A histidine at the end of a helix, with an arginine beside it, marks the binding site on this target, a DUF4936 domain-containing protein from Rhodocyclales.

Target sequence: MAISETGRIHYFIYYRIRAGVDRDDAHANVRAMQAAIAARTRVAGRLMERRGDDATWMEIYESVADPAAFEATLNAETEAHRLADLIEPGSARHLERFVECA

Starting minibinder, 84 residues: GRKERLRKEFRKIVKDYIARGVKAAEEAGQEEAKKKLEEISKKVSGTEFRTQEDVDKILELAKGFPALRAFIRIPADMLFKKLQ

Backbone model:
């Protein structure tokens, strides 16, 4: 059975990094979380910083076939790696779901 | 008091993270890594975390586990800022 590429969900998750957190430590922590997610879901994550504002980061997870299972793992690993400790107070970890344009 | 509660919370945070690593190592059949992570967890339990030297001892034991080392540093820094 061929898996259709249409309807797959692409995740874009962005936030601001808390002032005073060592950026190399934060980066390593997020990459460890992404490795754990990949091990459990086979979805490799990417991590980007905003050009001109290196305190704004984006996690990217592409072409997810099973959104419910993926999101359950994403939420569990986000909590286990304590992403909230990395995020600027008063800021939120924003999650956007996209599909390929038809 | 407050300071001991913060230290207890820090130990729990680190131990919970290590426990996930132990489970992952066990599931992957990585017995040597599992045993080393269990050793580190025991050392965390027996450490008061009154000074940075206490954290440094844990980080030395965690040599070879870069993700664990990076994880520990963030809440350790937050702990000592709160203890001031």
């Amino acid at each position: 059975m061929a898996i259709s590429e249409t309807g797959r969900i692409h995740y874009f998750i962005y936030y601001r990094i808390r002032a005073g957190v060592d950026r190399d430590d934060a980066h390593a922590n997020v990459r460890a979380m992404q490795a754990a997610i990949a091990a459990r879901t086979r979805v490799a994550g990417r991590l980007m910083e905003r050009r001109g504002d290196d305190a704004t980061w984006m996690e990217i997870y592409e072409s997810v076939a099973d959104p419910a299972a993926f999101e359950a793992t994403l939420n569990a690993e986000t909590e286990a790696h304590r992403l909230a400790d990395l995020i600027e107070p008063g800021s939120a970890r924003h999650l956007e779901r996209f599909v390929e344009c038809a | 008091g407050r300071k001991e509660r913060l230290r207890k919370e820090f130990r729990k945070i680190v131990k919970d993270y290590i426990a996930r690593g132990v489970k992952a190592a066990e599931e992957a059949g990585q017995e040597e890594a599992k045993k080393k992570l269990e050793e580190i967890s025991k050392k965390v339990s027996g450490t008061e975390f009154r000074t940075q030297e206490d954290v440094d001892k844990i980080l030395e034991l965690a040599k070879g586990f870069p993700a664990l080392r990076a994880f520990i540093r963030i809440p350790a820094d937050m702990l000592f800022k709160k203890l001031q």

All structures and binding changes here are computed, and none is confirmed by experiment. At the start, binder helix 1 meets target Glu77, Ala80, His81 and Arg82, while helix 4 also reaches target Asp25, Asp85 and Leu86.

## Round 1: A70M

A70M in helix 4: keep or toss?

Result: Toss; predicted binding worsens relative to the starting design. Binder Ala70 grazes target Asp25, Ala28 and Asn29, and with methionine the binder cannot be placed reliably. There may be too little room for a long side chain against this target helix.

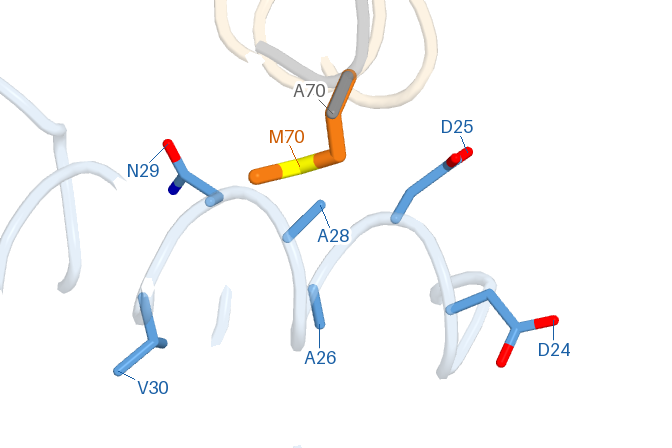
A70M overlaid on the earlier pose near target Asp25, Ala28 and Asn29, with the old side chain gray, the new one orange and target residues blue. In every panel, a dashed line is a polar contact in that particular model; the text counts only contacts that most of the models share.

## Round 2: F65Y

Does the F65Y variant outperform the best design so far?

Result: No; predicted binding is on par, and Phe65 stays. Neither ring makes a lasting target contact from this binder loop, so the added hydroxyl probably has no partner there.

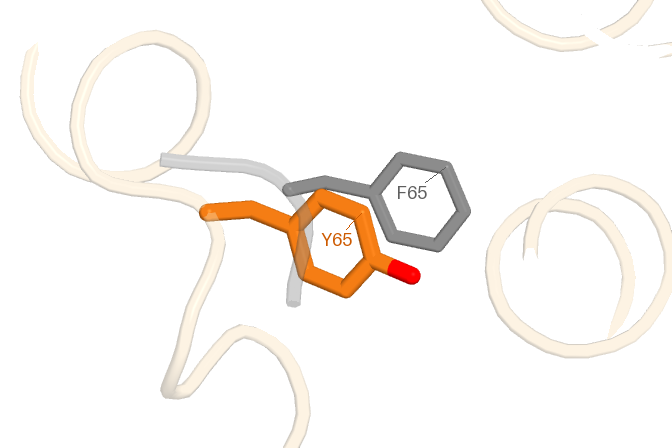
F65Y, with no target residue near enough to draw.

## Round 3: M78L, K81E

Do M78L and K81E, both in helix 4, strengthen, weaken or preserve binding?

Result: They strengthen it, by this prediction, and both carry forward. Binder Leu78 retains methionine's packing against target Asp85 and adds Arg18. Neither lysine nor glutamate at binder position 81 makes a steady contact here, though a negative charge may suit the nearby target Arg18. Either substitution could be responsible.

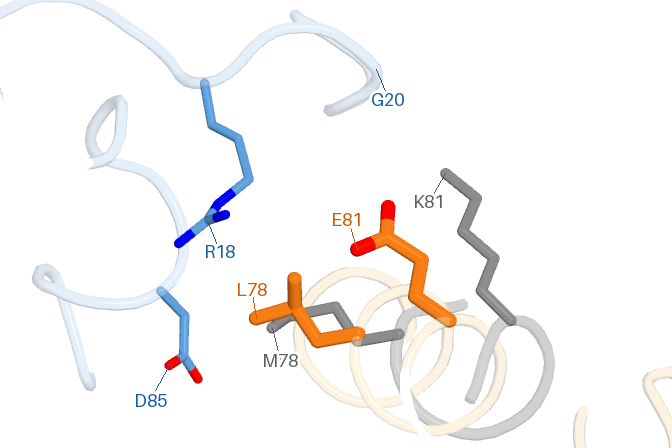
M78L and K81E with target Arg18, Gly20 and Asp85.

## Round 4: F71A, R73V, P75R, D77T

Should F71A, R73V, P75R and D77T, all in helix 4, make binding worse?

Result: No, it is predicted to be far better, and all four carry forward. Binder Pro75 only brushes target Asp85. Arg75 forms a salt bridge with it and hydrogen-bonds to target Asn29 and the backbone of His81 and Arg82, despite the like charge of Arg82. Binder Tyr17 also gains a hydrogen bond to the target His81 backbone.

Meanwhile, binder Ala71 loses the packing against target His81 and Arg82, and Val73 loses the salt bridge to target Asp25. Binder Thr77, like the aspartate before it, skims target Gly20. The Arg75 network is the likeliest source of the gain, but it is not tested alone.

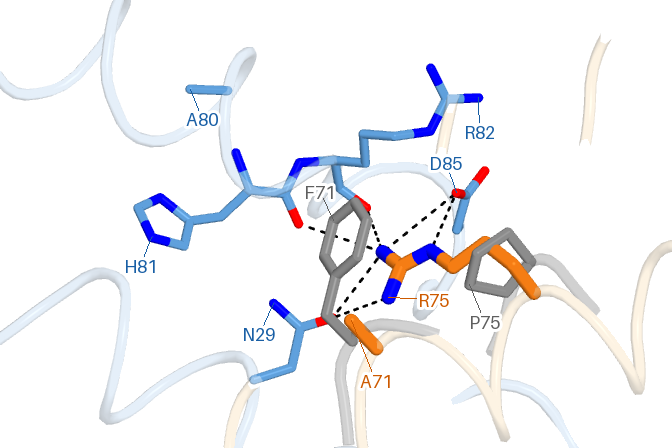
P75R and F71A with target Asn29, His81, Arg82 and Asp85.

## Round 5: R20G

R20G in helix 1: keep or toss?

Result: Toss; modelled binding worsens. Binder Arg20 pairs with target Glu77 and rests against Ala80. Glycine has no side chain to do either, and may also loosen the helix.

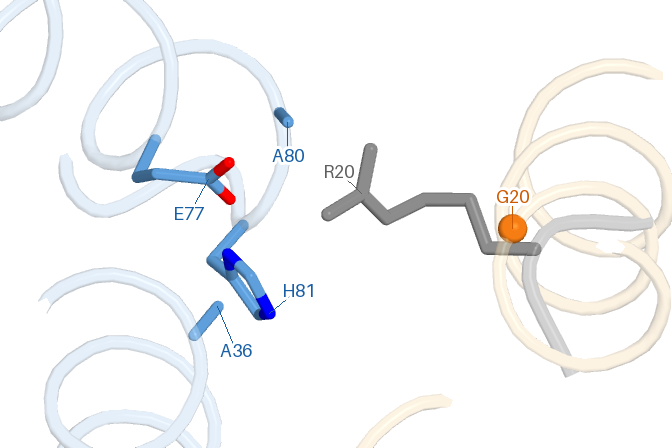
R20G with target Glu77 and Ala80.

## Round 6: A67G, R69K, A70I, I74V

Does the variant with A67G, R69K, A70I and I74V in helix 4 outperform the best design so far?

Result: No; it is predicted to bind far worse and is dropped. Binder Lys69 gains a salt bridge to target Asp25, Ile70 packs more broadly than alanine, and Gly67 hardly reaches the target. However, binder Val74 trades isoleucine's contacts with target Val21, Asp25, Asn29 and Leu86 for Arg18 and Asp85. The binder shifts, parting its Ile13 from target Arg82 and its Tyr17 from target His81. The new contacts apparently cannot make up for the displaced ones.

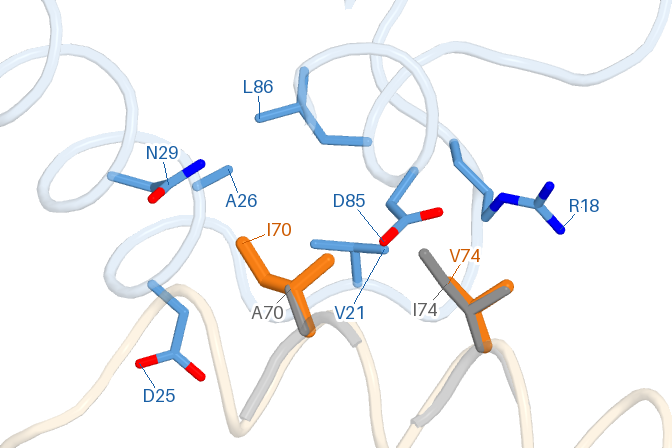
A70I and I74V near target Val21, Asp25, Asn29 and Leu86, with the old binder overlaid on the new pose.

## Round 7: R20Q, T77S

Do R20Q and T77S strengthen, weaken or preserve binding?

Result: They weaken it greatly, by this prediction, and neither is kept. No dependable pose emerges. Neutral glutamine cannot replace binder Arg20's salt bridge to target Glu77, a likelier cost than trimming binder Thr77 beside target Gly20, though the two are not separated.

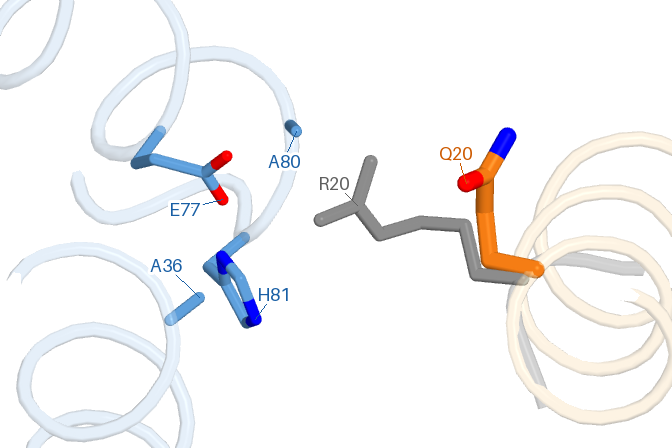
R20Q overlaid on the earlier pose near target Glu77 and Ala80.

## Round 8: I13V, Y17R, R20K, L78F

Should the variant with I13V, Y17R, R20K and L78F bind worse than the best design so far?

Result: Yes, far worse by prediction, so it is set aside. Its placement is uncertain, and all the replaced residues are in contact with the target. Swapping binder Tyr17 for arginine removes a ring from target His81 and may bring positive charge near target Arg82, but no single substitution can be blamed.

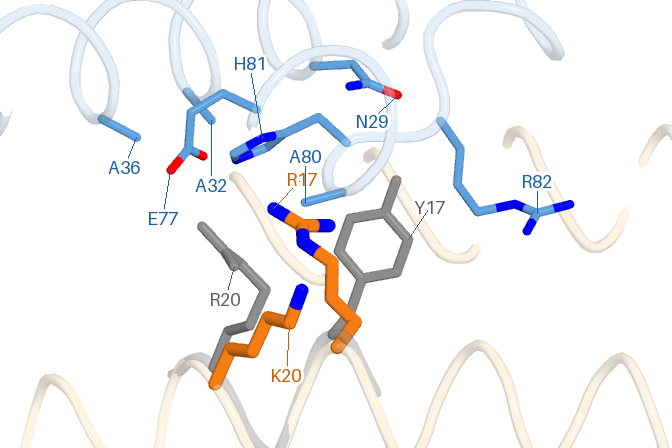
Y17R and R20K overlaid on the earlier pose near target Glu77, His81 and Arg82.

## Round 9: A70K, R75Q

A70K with R75Q: keep or toss?

Result: Toss; computed binding worsens sharply. The binder finds no convincing position. Lysine may crowd target Asp25, where binder Ala70 sits, while glutamine can donate hydrogen bonds but lacks Arg75's charge for target Asp85.

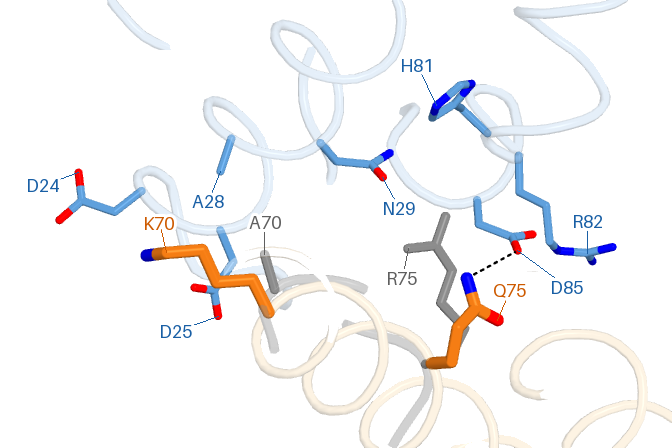
R75Q and A70K with target Asp25, Asn29 and Asp85.

## Round 10: I13W, A67L, A70M, E81S

Does the variant with I13W, A67L, A70M and E81S outperform the best design so far?

Result: No; predicted binding is far worse, and none is kept. Without a trustworthy pose, crowding is only a guess: binder positions 13, 67 and 70 all grow, opposite target Arg82, Ala32 and Asp25 respectively. Serine also cannot supply the salt bridge that binder Glu81 makes with target Arg18 in the best design so far.

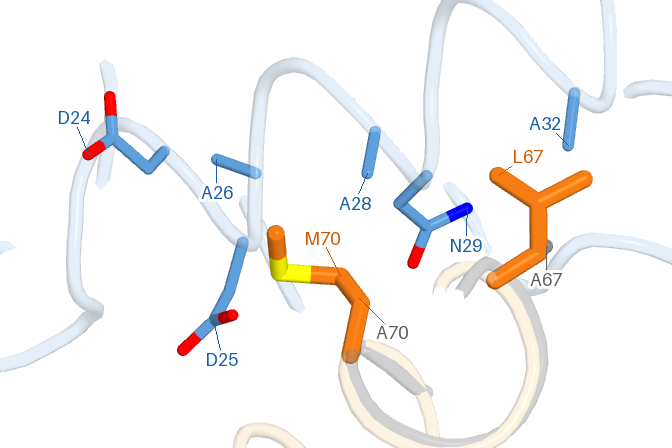
A70M and A67L overlaid on the earlier pose near target Asp25, Asn29 and Ala32.

## Round 11: A67V

Does A67V strengthen, weaken or preserve binding?

Result: It greatly weakens predicted binding, so alanine stays. Binder Ala67 lightly touches target Ala32, and the valine variant has no reliable docking position. A branched side chain may fit poorly here or destabilize helix 4; the faint contact alone does not explain so large a loss.

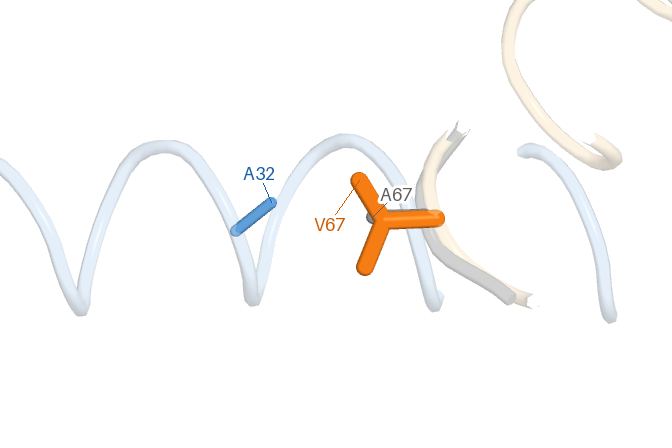
A67V with target Ala32.

## Round 12: I13Y, Y17W, A67I, R75Q

Should I13Y, Y17W, A67I and R75Q make binding worse?

Result: Yes, it is expected to be far worse, and all are discarded. The complex cannot be modelled with confidence. Larger rings may crowd target His81 and Arg82, binder position 67 is again branched, and glutamine forfeits the salt bridge to target Asp85. Any of these could contribute.

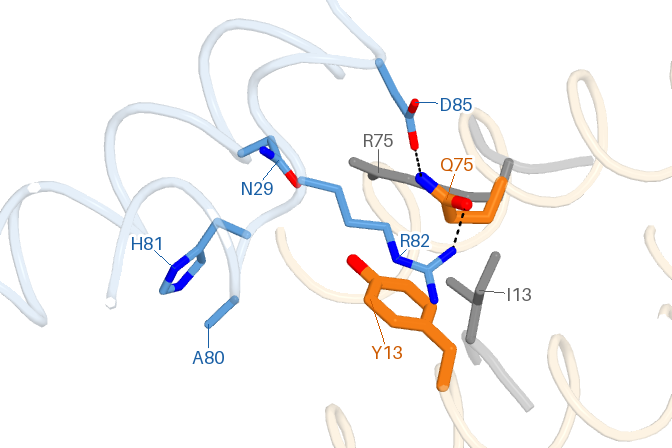
R75Q and I13Y with target Asn29, His81, Arg82 and Asp85.

## Round 13: V73R

V73R: keep or toss?

Result: Keep; predicted binding improves greatly. Binder Val73 only packs against target Asp25. Arginine, the starting residue, packs there too and restores the salt bridge, so charge pairing probably explains the gain. A successful group of substitutions, like that in round 4, can hide a costly member.

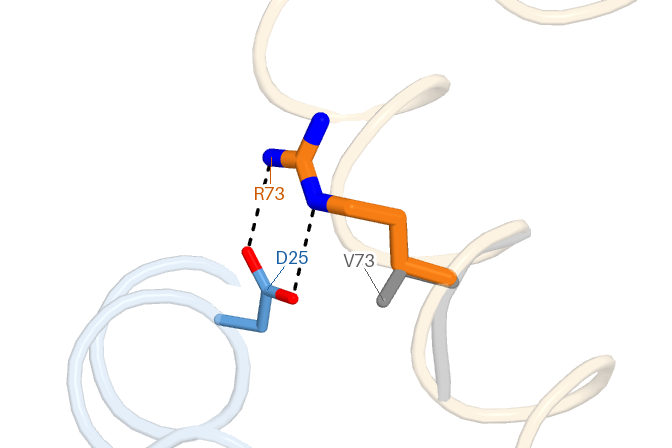
V73R with target Asp25.

## Round 14: R20L, I74N

Does the variant with R20L and I74N outperform the best design so far?

Result: No; it is predicted to bind far worse and is dropped. Its pose is unresolved. Polar asparagine probably suits target Val21 and Leu86 less well than binder Ile74 does. Leucine also removes the charge of binder Arg20, although in the best design so far that arginine only packs against target Ala80.

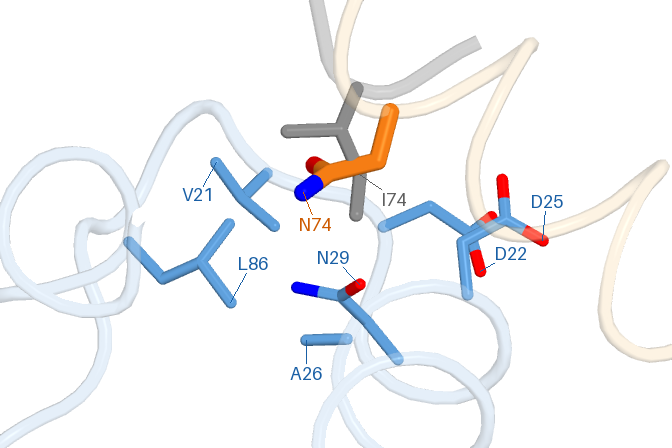
I74N with target Val21, Asp25, Asn29 and Leu86.

## Round 15: I13E, R20M, A70R, T77H

Do I13E, R20M, A70R and T77H strengthen, weaken or preserve binding?

Result: They weaken it greatly, by this prediction, and none carries forward. Binder Glu13 gains a salt bridge to target Arg82, Arg70 lies against target Asp25 and Ala28, and His77 hydrogen-bonds to the target Ala19 backbone. Yet the binder moves: its Met20 lacks arginine's contact with target Ala80, its Tyr17 leaves target His81, and its Arg73 stops packing against target Asp25. As in round 6, the losses seem to outweigh the additions.

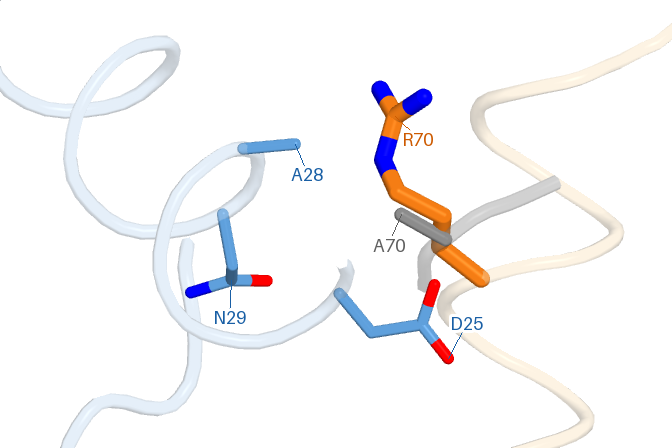
A70R with target Asp25, Ala28 and Asn29.

## Round 16: A71F

Should the A71F variant bind worse than the best design so far?

Result: No, it is predicted to bind better, and it is kept. Binder Ala71 makes no lasting contact, whereas phenylalanine, the starting residue, lies against target Arg82. That packing appears to outweigh the loss of binder Tyr17's hydrogen bond to the target His81 backbone.

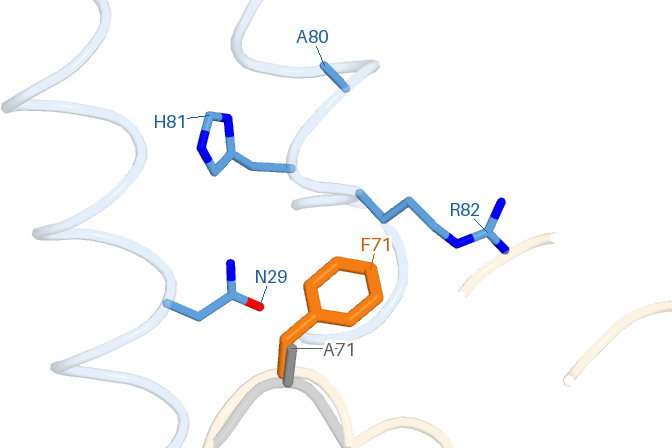
A71F with target His81 and Arg82.

## What the predictions favor

The round 16 design is the best overall and is predicted to bind far better than the start, from which it differs by P75R, D77T, M78L and K81E.

Final sequence: GRKERLRKEFRKIVKDYIARGVKAAEEAGQEEAKKKLEEISKKVSGTEFRTQEDVDKILELAKGFPALRAFIRIRATLLFEKLQ

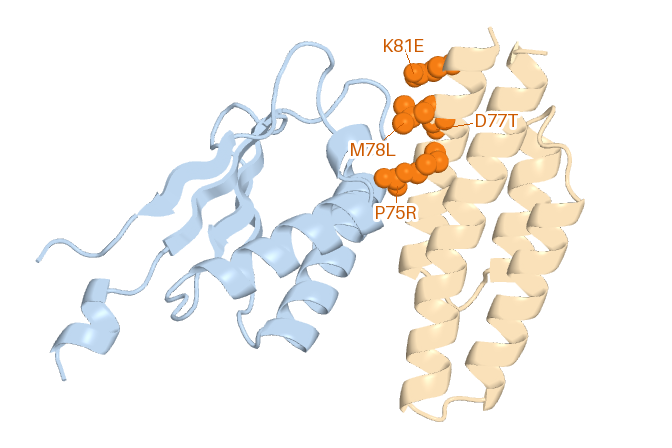
The final complex, with the target pale blue, the binder pale orange and side chains that differ from the start as orange spheres.

The predictions favor binder arginines facing the target's acidic residues: Arg20 at Glu77, Arg73 at Asp25 and Arg75 at Asp85. Single substitutions support the first two, while the case for Arg75 rests on grouped changes and its hydrogen bonds.

They also favor nonpolar and aromatic packing. Binder Ile13 and Phe71 meet target Arg82, binder Tyr17 meets target His81, and binder Ile74 covers target Val21 and Leu86. Binder Leu78 and Glu81 offer packing and an opposite charge to target Arg18. Of these, only Phe71 is tested alone.

Alanine is favored at binder positions 67 and 70, close against the target helix. The predictions disfavor added bulk there, removal of the three arginines, and combinations that gain contacts while pulling the binder off target His81.